Q: The target is a bacterial MoaD/ThiS family protein: MENFPKPIKIKIFYDKDLKEITQKNSEESIVSEGIYFIDLLYFIFSSYPEISKIFPPGKLGLLLNGERPNEFDILEDGDEVSLIGVKEVEETRWN

The starting nanobody, numbered sequentially along its chain, is: DVQLVESGGGLVQPGGSLRLSCAASESISSILAIAWYRQGPGEQRELVAVIFNGGWKFYADSVKGRFTISRDNAKNMVYLLMSNLRPEDTAVYYCNRYRSEPWGQGTQVTVSS

Predicted complex (target, then binder):
């Protein structure tokens, strides 16, 4: 039996600061089921290299379905990912 | 093609430390992400840590807090500092561009009392 990873749709949202780079508020990404959250992040940073340079760790908030993701979370169809620039507010230990 | 060569493996006691090195044949400054993987006896290869060119670092839960990945673009090197090693960390460790093939020979890490 042939294994075909099922395509899934992920909705990606960019806040106003990220929009300066992406030129869009959101986009839909089609990926294979079973990929990690960090795989999607890899694709985003590959598509928009300026994001990771302008928003290093601590300057970019990442949400998976409104919650802080674990790095190796597996994405599911319909998942919503948000990228939020943290320019003016120090990131605190929000947990 | 960029060649990545692993080194620094060895025999170490539980609780010990070891630093693995990954030497690149070409500049790594343009490589978005480089990762360490490992494969234990009879196991599938698993992702251990990833470092992105922007400074983002990600770790498997099993090594979080014990392993540190870093990169030195000037020296074309990626490192994996392993601390508080456990027998279950015994594996061949591979360095590669994230989501890329083929694999090198790897470097053996053995944690044994």
């Amino acid at each position: 039996m042939e294994n075909f990873p099922k395509p899934i749709k992920i909705k990606i949202f960019y806040d106003k600061d990220l929009k300066e780079i992406t030129q869009k508020n959101s986009e839909e990404s089609i990926v294979s089921e079973g990929i990690y959250f960090i795989d999607l992040l890899y694709f985003i940073f590959s598509s928009y290299p300026e994001i990771s340079k302008i928003f290093p760790p601590g300057k970019l908030g990442l949400l998976l379905n409104g919650e802080r993701p674990n790095e190796f979370d597996i994405l599911e169809d319909g998942d919503e990912v948000s990228l939020i620039g943290v320019k003016e507010v120090e990131e605190t230990r929000w947990n | 093609d960029v060649q990545l060569v692993e080194s620094g493996g060895g025999l170490v006691q539980p609780g010990g430390s070891l630093r693995l090195s990954c030497a690149a044949s070409e500049s790594i400054s343009s490589i978005l992400a480089i990762a360490w993987y490992r494969q234990g006896p009879g196991e599938q290869r698993e992702l251990v840590a990833v470092i992105f060119n922007g400074g983002w670092k990600f770790y498997a839960d099993s090594v979080k807090g014990r392993f540190t990945i870093s990169r030195d673009n000037a020296k074309n090197m990626v490192y994996l500092l392993m601390s508080n090693l456990r027998p279950e960390d015994t594996a061949v460790y591979y360095c590669n561009r994230y989501r890329s093939e083929p694999w090198g020979q790897g470097t053996q890490v053995t944690v044994s009392s």

A: Every structure and binding outcome here is predicted, not measured.

Q: Does L32I+R99Y cost us any predicted binding?

A: Yes, a great deal, and the mutant has no reliable pose. In the baseline, our best design so far, binder L32 rests against target Y42, F45 and S46, while binder R99 touches Y42 and forms a salt bridge with target D39. Tyrosine cannot supply that positive charge, though either substitution could be responsible.

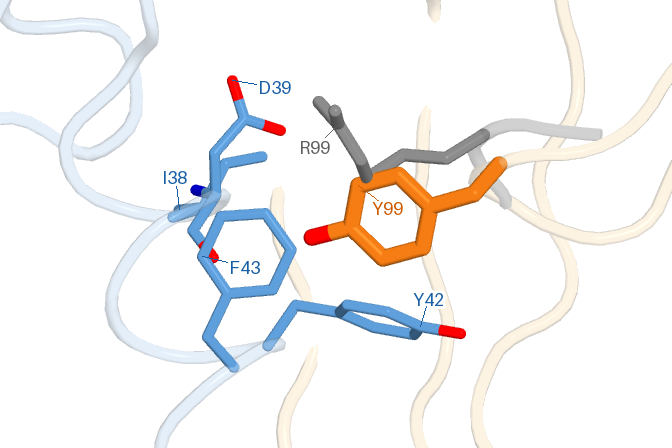
R99Y is overlaid on the baseline pose, with the old side chain gray, the new one orange and target I38, D39, Y42 and F43 blue. Throughout, dashed lines are the polar contacts of just the one model drawn; the text follows the consensus of the predictions, so the two can differ.

Q: If we introduce Y98K+R99I, should we expect improvement?

A: No, expect a steep decline, with no dependable placement. Binder Y98 lies against target I38 and Y42 and hydrogen-bonds to D39. Its ring and the neighboring arginine both disappear, and lysine's charge apparently cannot compensate.

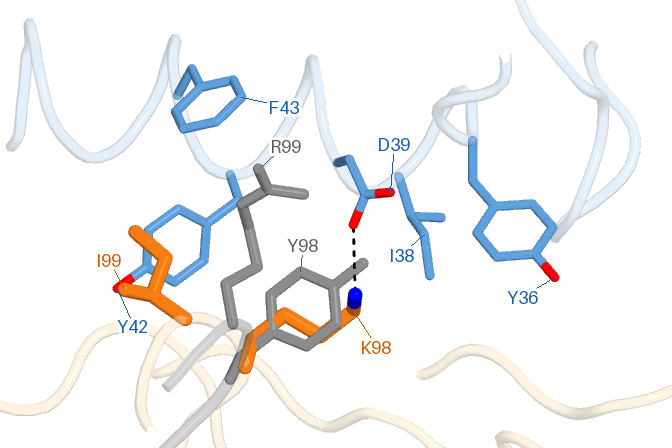
Y98K+R99I is shown with target I38, D39 and Y42.

Q: Does G55S+Y98I bring stronger predicted binding than the baseline?

A: No, modelled binding weakens sharply and the pose becomes uncertain. Binder G55 only grazes target P57, but serine may restrict its loop. Isoleucine also lacks the flat ring and hydroxyl that binder Y98 presents to the target's helix.

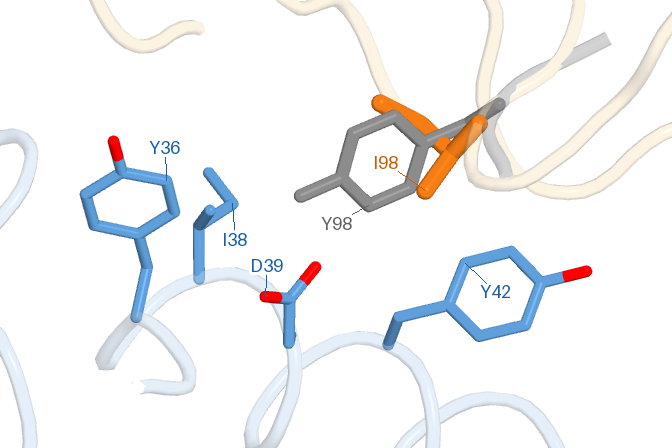
Y98I is shown with target I38, D39 and Y42.

Q: Is there a predicted cost to G55L+F58V?

A: Yes, computed binding drops. Binder L55 reaches target P56, while V58 keeps target I38 and E71 but trades L41 for F72. Binder F52 gains target I38, and binder A60 loses target F72. The new contacts may not make up for the ring at 58.

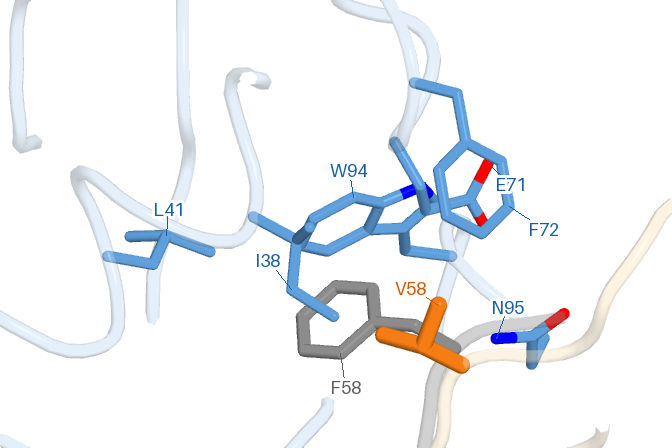
F58V appears beside target I38, L41, E71 and F72.

Q: Should we expect A33P+R99I to improve the binder?

A: No, expect a large decline, without a trustworthy pose. Both original residues touch target Y42. Proline may distort the binder's backbone, and isoleucine cannot pair with the charge of target D39.

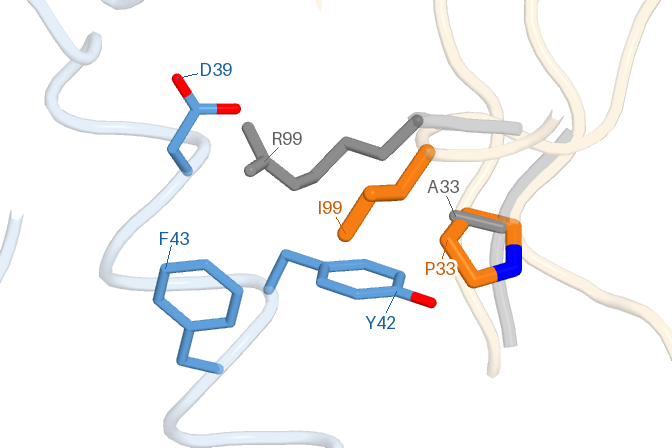
A33P+R99I is overlaid on the baseline pose near target D39, Y42 and F43.

Q: Does F52M+Y59K strengthen predicted binding?

A: Yes, stronger binding is predicted, and this becomes the baseline. Binder M52 meets target Y42 and F45 as phenylalanine does, and binder position 59 still only skims target E71 and F72. Flexible methionine may fit the rings better, but the contacts do not explain the gain.

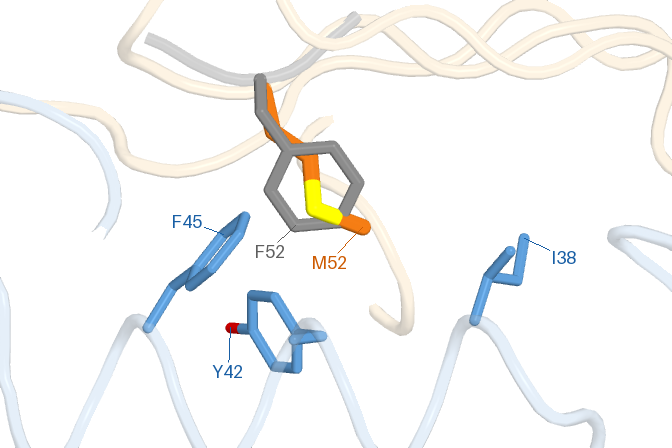
F52M is shown with target I38, Y42 and F45.

Q: Does N53T+R99Y cost anything in modelled binding?

A: Yes, the predicted loss is severe, and no clear pose emerges. Binder N53 hardly reaches target S52, whereas binder R99 pairs with target D39 and leans on Y42 and F43. That makes the arginine's removal the likelier cause.

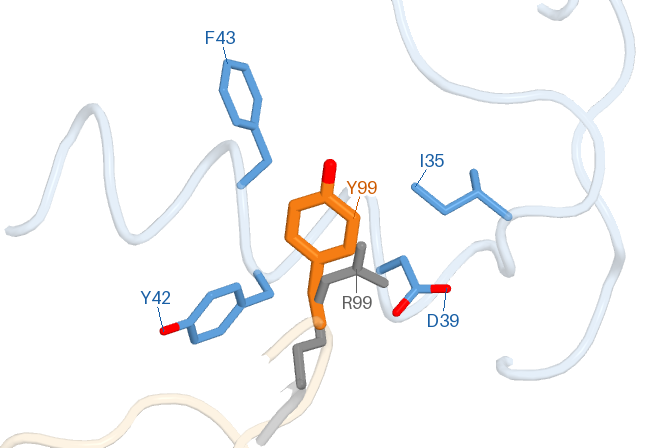
R99Y appears beside target D39, Y42 and F43.

Q: With Y98I+R99N, should we expect a better binder?

A: No, expect a much poorer one that cannot be placed reliably. The baseline holds target D39 through binder Y98's hydrogen bond and R99's salt bridge. Nonpolar isoleucine and short, neutral asparagine probably cannot reproduce that grip.

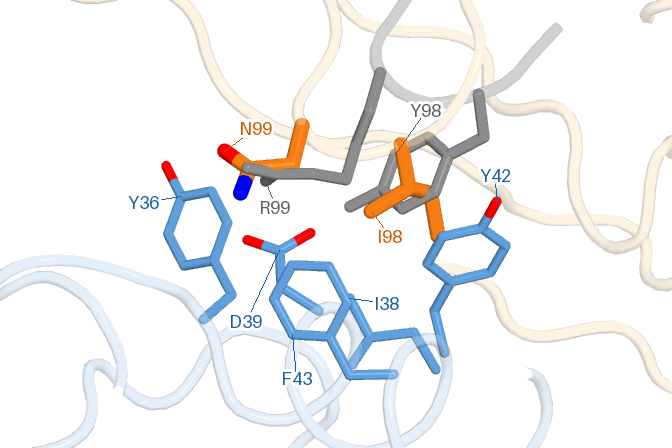
Y98I+R99N is shown with target I38, D39, Y42 and F43.

Q: Does F58L+K59N give stronger computed binding?

A: No, computed binding weakens greatly, leaving the pose unresolved. Binder F58 sits among target I38, L41, E71 and W94, while binder K59 is peripheral. Leucine is hydrophobic too, but may not fill the space as a ring does.

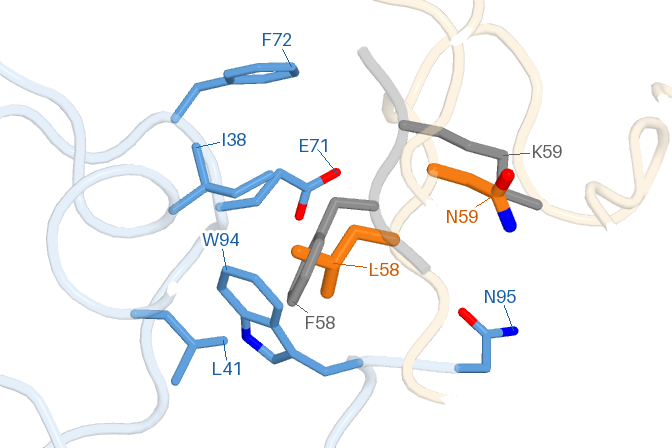
F58L+K59N appears with target I38, L41, E71 and W94.

Q: Do we lose predicted binding with F58L+R99F?

A: Yes, heavily, and no convincing complex emerges. The mutant gives up both the ring against target I38 and L41 and the salt bridge to target D39. Either loss could account for it.

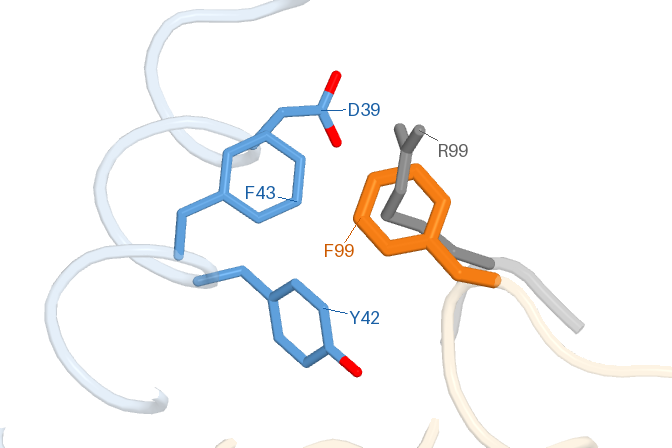
R99F is overlaid on the baseline pose near target D39, Y42 and F43.

Q: If we introduce K59R+S100G, is improvement expected?

A: Yes, improvement is expected, and both substitutions join the baseline. Where lysine merely brushes target E71 and F72, binder R59 hydrogen-bonds to the backbone of target N95. Arginine's reach plausibly helps. Binder position 100 has no lasting contact before or after, though glycine could contribute through loop shape.

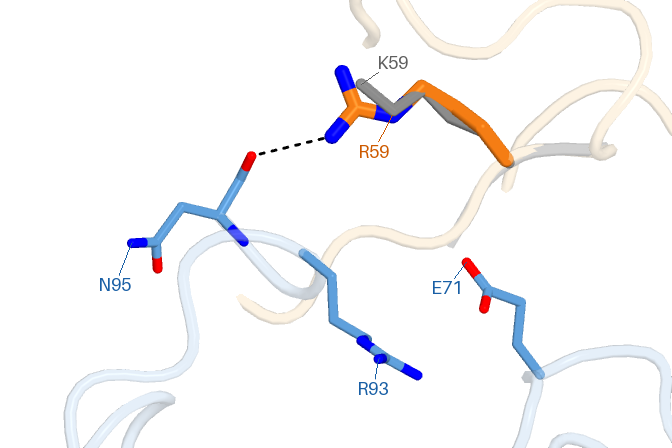
K59R is shown with target E71, R93 and N95.

Q: Is G54S+K57T predicted to bind more strongly than that baseline?

A: No, predicted binding is far weaker. Binder K57 makes a backbone-to-backbone hydrogen bond with target W94 and rests on N95; threonine keeps neither. Binder S54 stays marginal. Although binder M52 gains target L41, binder L32 loses target F45, binder Y98 loses target Y42, and binder W56 loses its hydrogen bond to target F55's backbone. This suggests a shift across the interface.

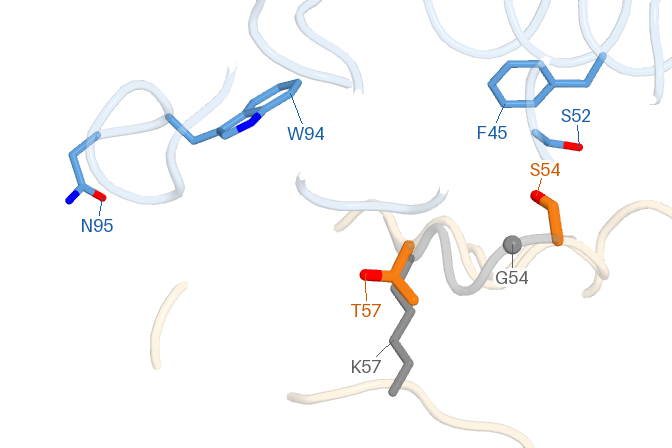
G54S+K57T appears with target F45, S52, W94 and N95.

Q: Does R59Y+Y98F carry a predicted cost?

A: No, modelled binding roughly holds, and the baseline stays. The hydrogen bonds to target N95 and D39 vanish, and binder R99 leaves target Y42 and F43, yet binder F98 lies against target I38, D39 and Y42. The hydroxyl at 98 seems dispensable, though the substitutions could offset each other.

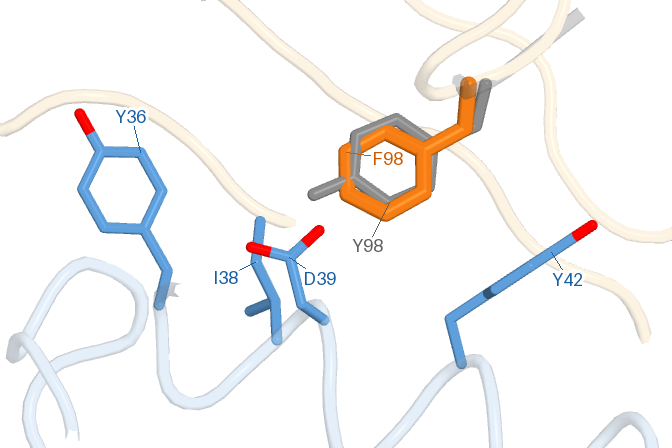
Y98F is shown with target I38, D39 and Y42.

Q: Should we expect a gain from K57Y+F58R?

A: No, expect a major decline, with the pose in doubt. Arginine brings charge to a largely hydrophobic patch formed by target I38, L41 and W94, which nearby E71 may not offset. Tyrosine at binder 57 could also disturb the backbone pairing with target W94.

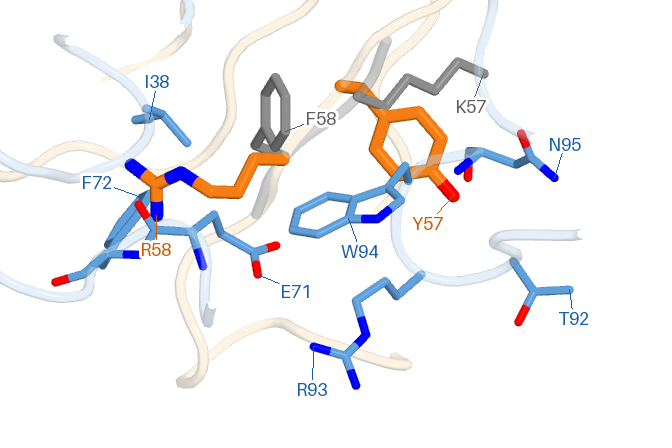
K57Y+F58R is overlaid on the baseline pose near target I38, E71, W94 and N95.

Q: Does L32N+M52F tighten modelled binding?

A: No, modelled binding weakens. Binder N32 scarcely meets target Y42, F45 and S46, where leucine sits snugly, while binder F52 keeps target Y42 and F45 and adds L41. A polar amide probably suits this aromatic surface poorly, though the reversal at 52 may contribute.

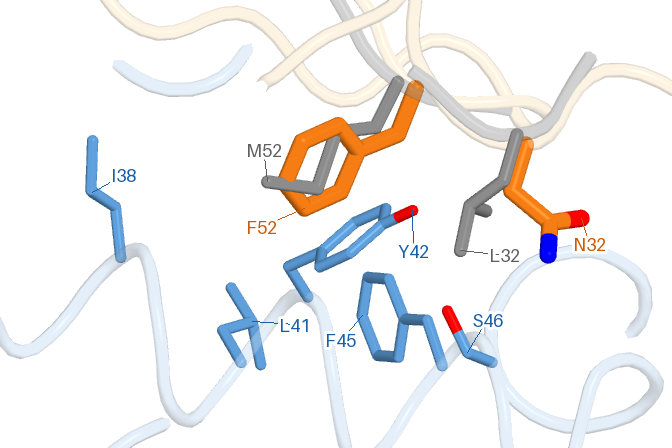
L32N+M52F appears with target L41, Y42, F45 and S46.

Q: Does L32V+Y98F cost us predicted binding?

A: No, it gains predicted binding and becomes the baseline. Binder V32 retains target Y42, F45 and S46. Binder F98 keeps target I38 and Y42 and touches D39 without the hydrogen bond, while binder R99 again leaves target Y42 and F43. Compact nonpolar side chains may fit well here, but the contacts do not settle which substitution helps.

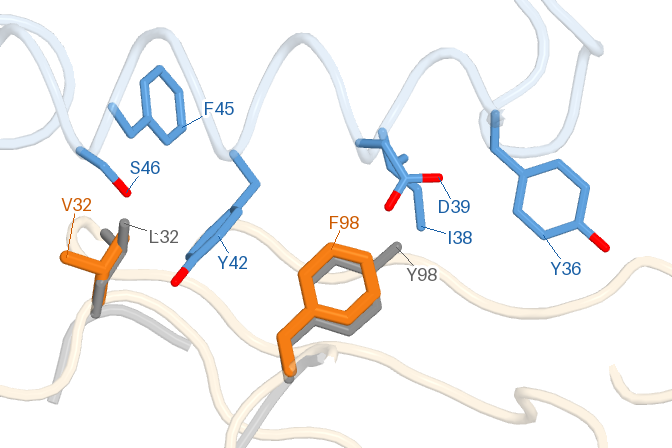
L32V+Y98F is shown with target I38, D39, Y42, F45 and S46.

Q: If we add G55Y+F58G, should we expect improvement?

A: No, expect a sharp decline and no credible pose. Glycine removes the side chain facing target I38, L41, E71 and W94. Tyrosine may also crowd the spot where binder G55 lightly touches target P57, W94 and N95.

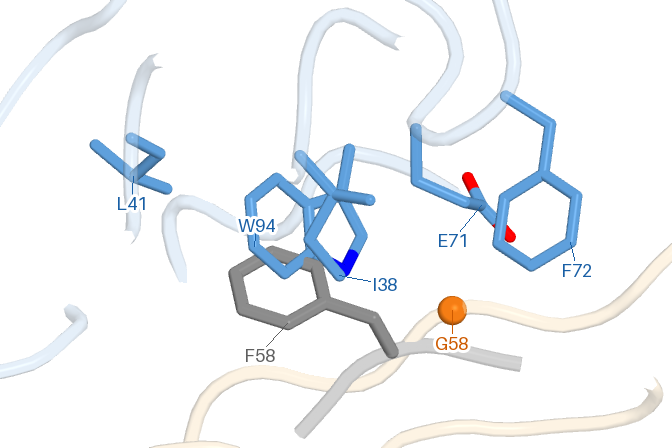
F58G appears beside target I38, L41, E71 and W94.

Q: Does K57I+F98Y bring stronger predicted binding?

A: No, predicted binding weakens. Binder Y98 regains its hydrogen bond to target D39, and binder R99 returns to target Y42. However, binder I57 loses target W94 and N95, and binder A60 loses target F72. Like threonine, isoleucine branches close to the backbone, which might upset the pairing there.

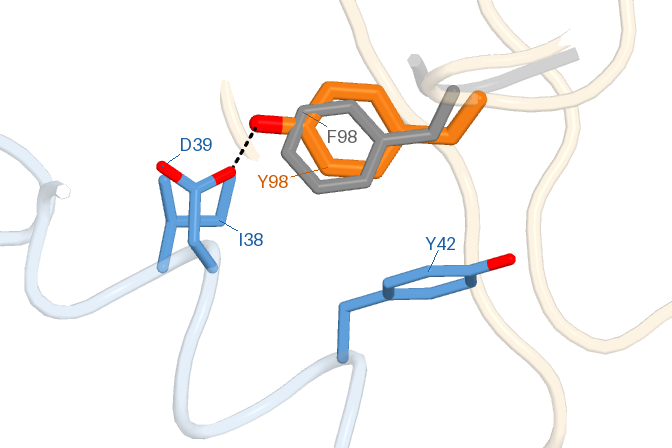
F98Y is shown with target I38, D39 and Y42.

Q: Does K57Y+R99I sacrifice any computed binding?

A: Yes, the computed loss is large, with no reliable placement. Isoleucine removes the salt bridge to target D39, and tyrosine replaces the lysine lying along target W94 and N95. Both may matter.

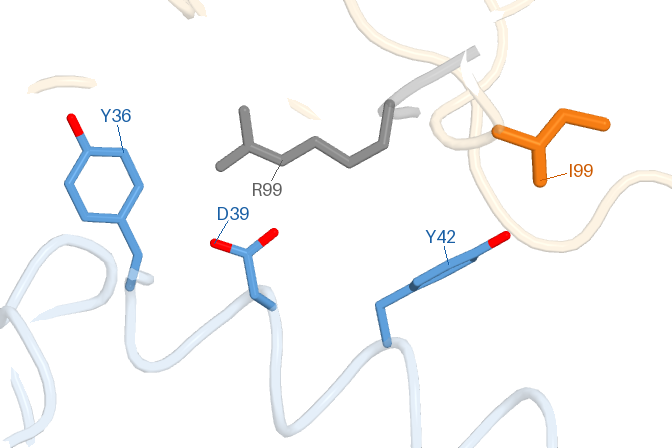
R99I is overlaid on the baseline pose near target Y36, D39 and Y42.

Q: Which design comes out best overall?

A: The one carrying L32V+F52M+Y59R+Y98F+S100G, which has a confidently modelled interface and is predicted to bind far better than the start: DVQLVESGGGLVQPGGSLRLSCAASESISSIVAIAWYRQGPGEQRELVAVIMNGGWKFRADSVKGRFTISRDNAKNMVYLLMSNLRPEDTAVYYCNRFRGEPWGQGTQVTVSS

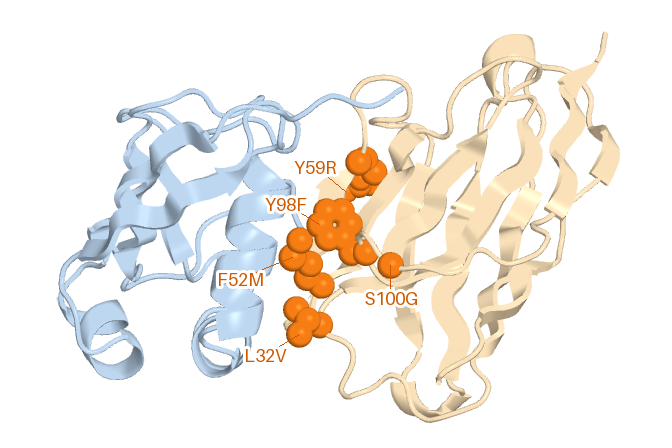
The final complex shows the target in pale blue and the binder in pale orange, with side chains that differ from the start as orange spheres.

Q: What does this target want from a binder?

A: The predictions favor hydrophobic cover for the target helix bearing I38, L41, Y42 and F45. Binder V32, A33 and M52 supply it, along with phenylalanine at 58 and an aromatic ring at 98. Beside them, binder R99 pairs with target D39.

Binder W56, never varied, lies among target F45, P56, P57, L60, L62 and W94 and hydrogen-bonds to F55's backbone, while binder K57 pairs backbones with target W94. From the binder's framework, L47 and A60 meet target F72, and binder K64 forms a salt bridge with target E71. Binder R59 and G100 are favored as a pair, though neither is a clear contact in the final model.

The predictions argue against replacing binder K57, F58 or R99, losing the ring at 98, or making 32 polar. Mutants that replace binder G54 or G55 also fare poorly. Because every mutant pairs substitutions, these preferences are inferences, best supported for the rings at 58 and 98 and the arginine at 99.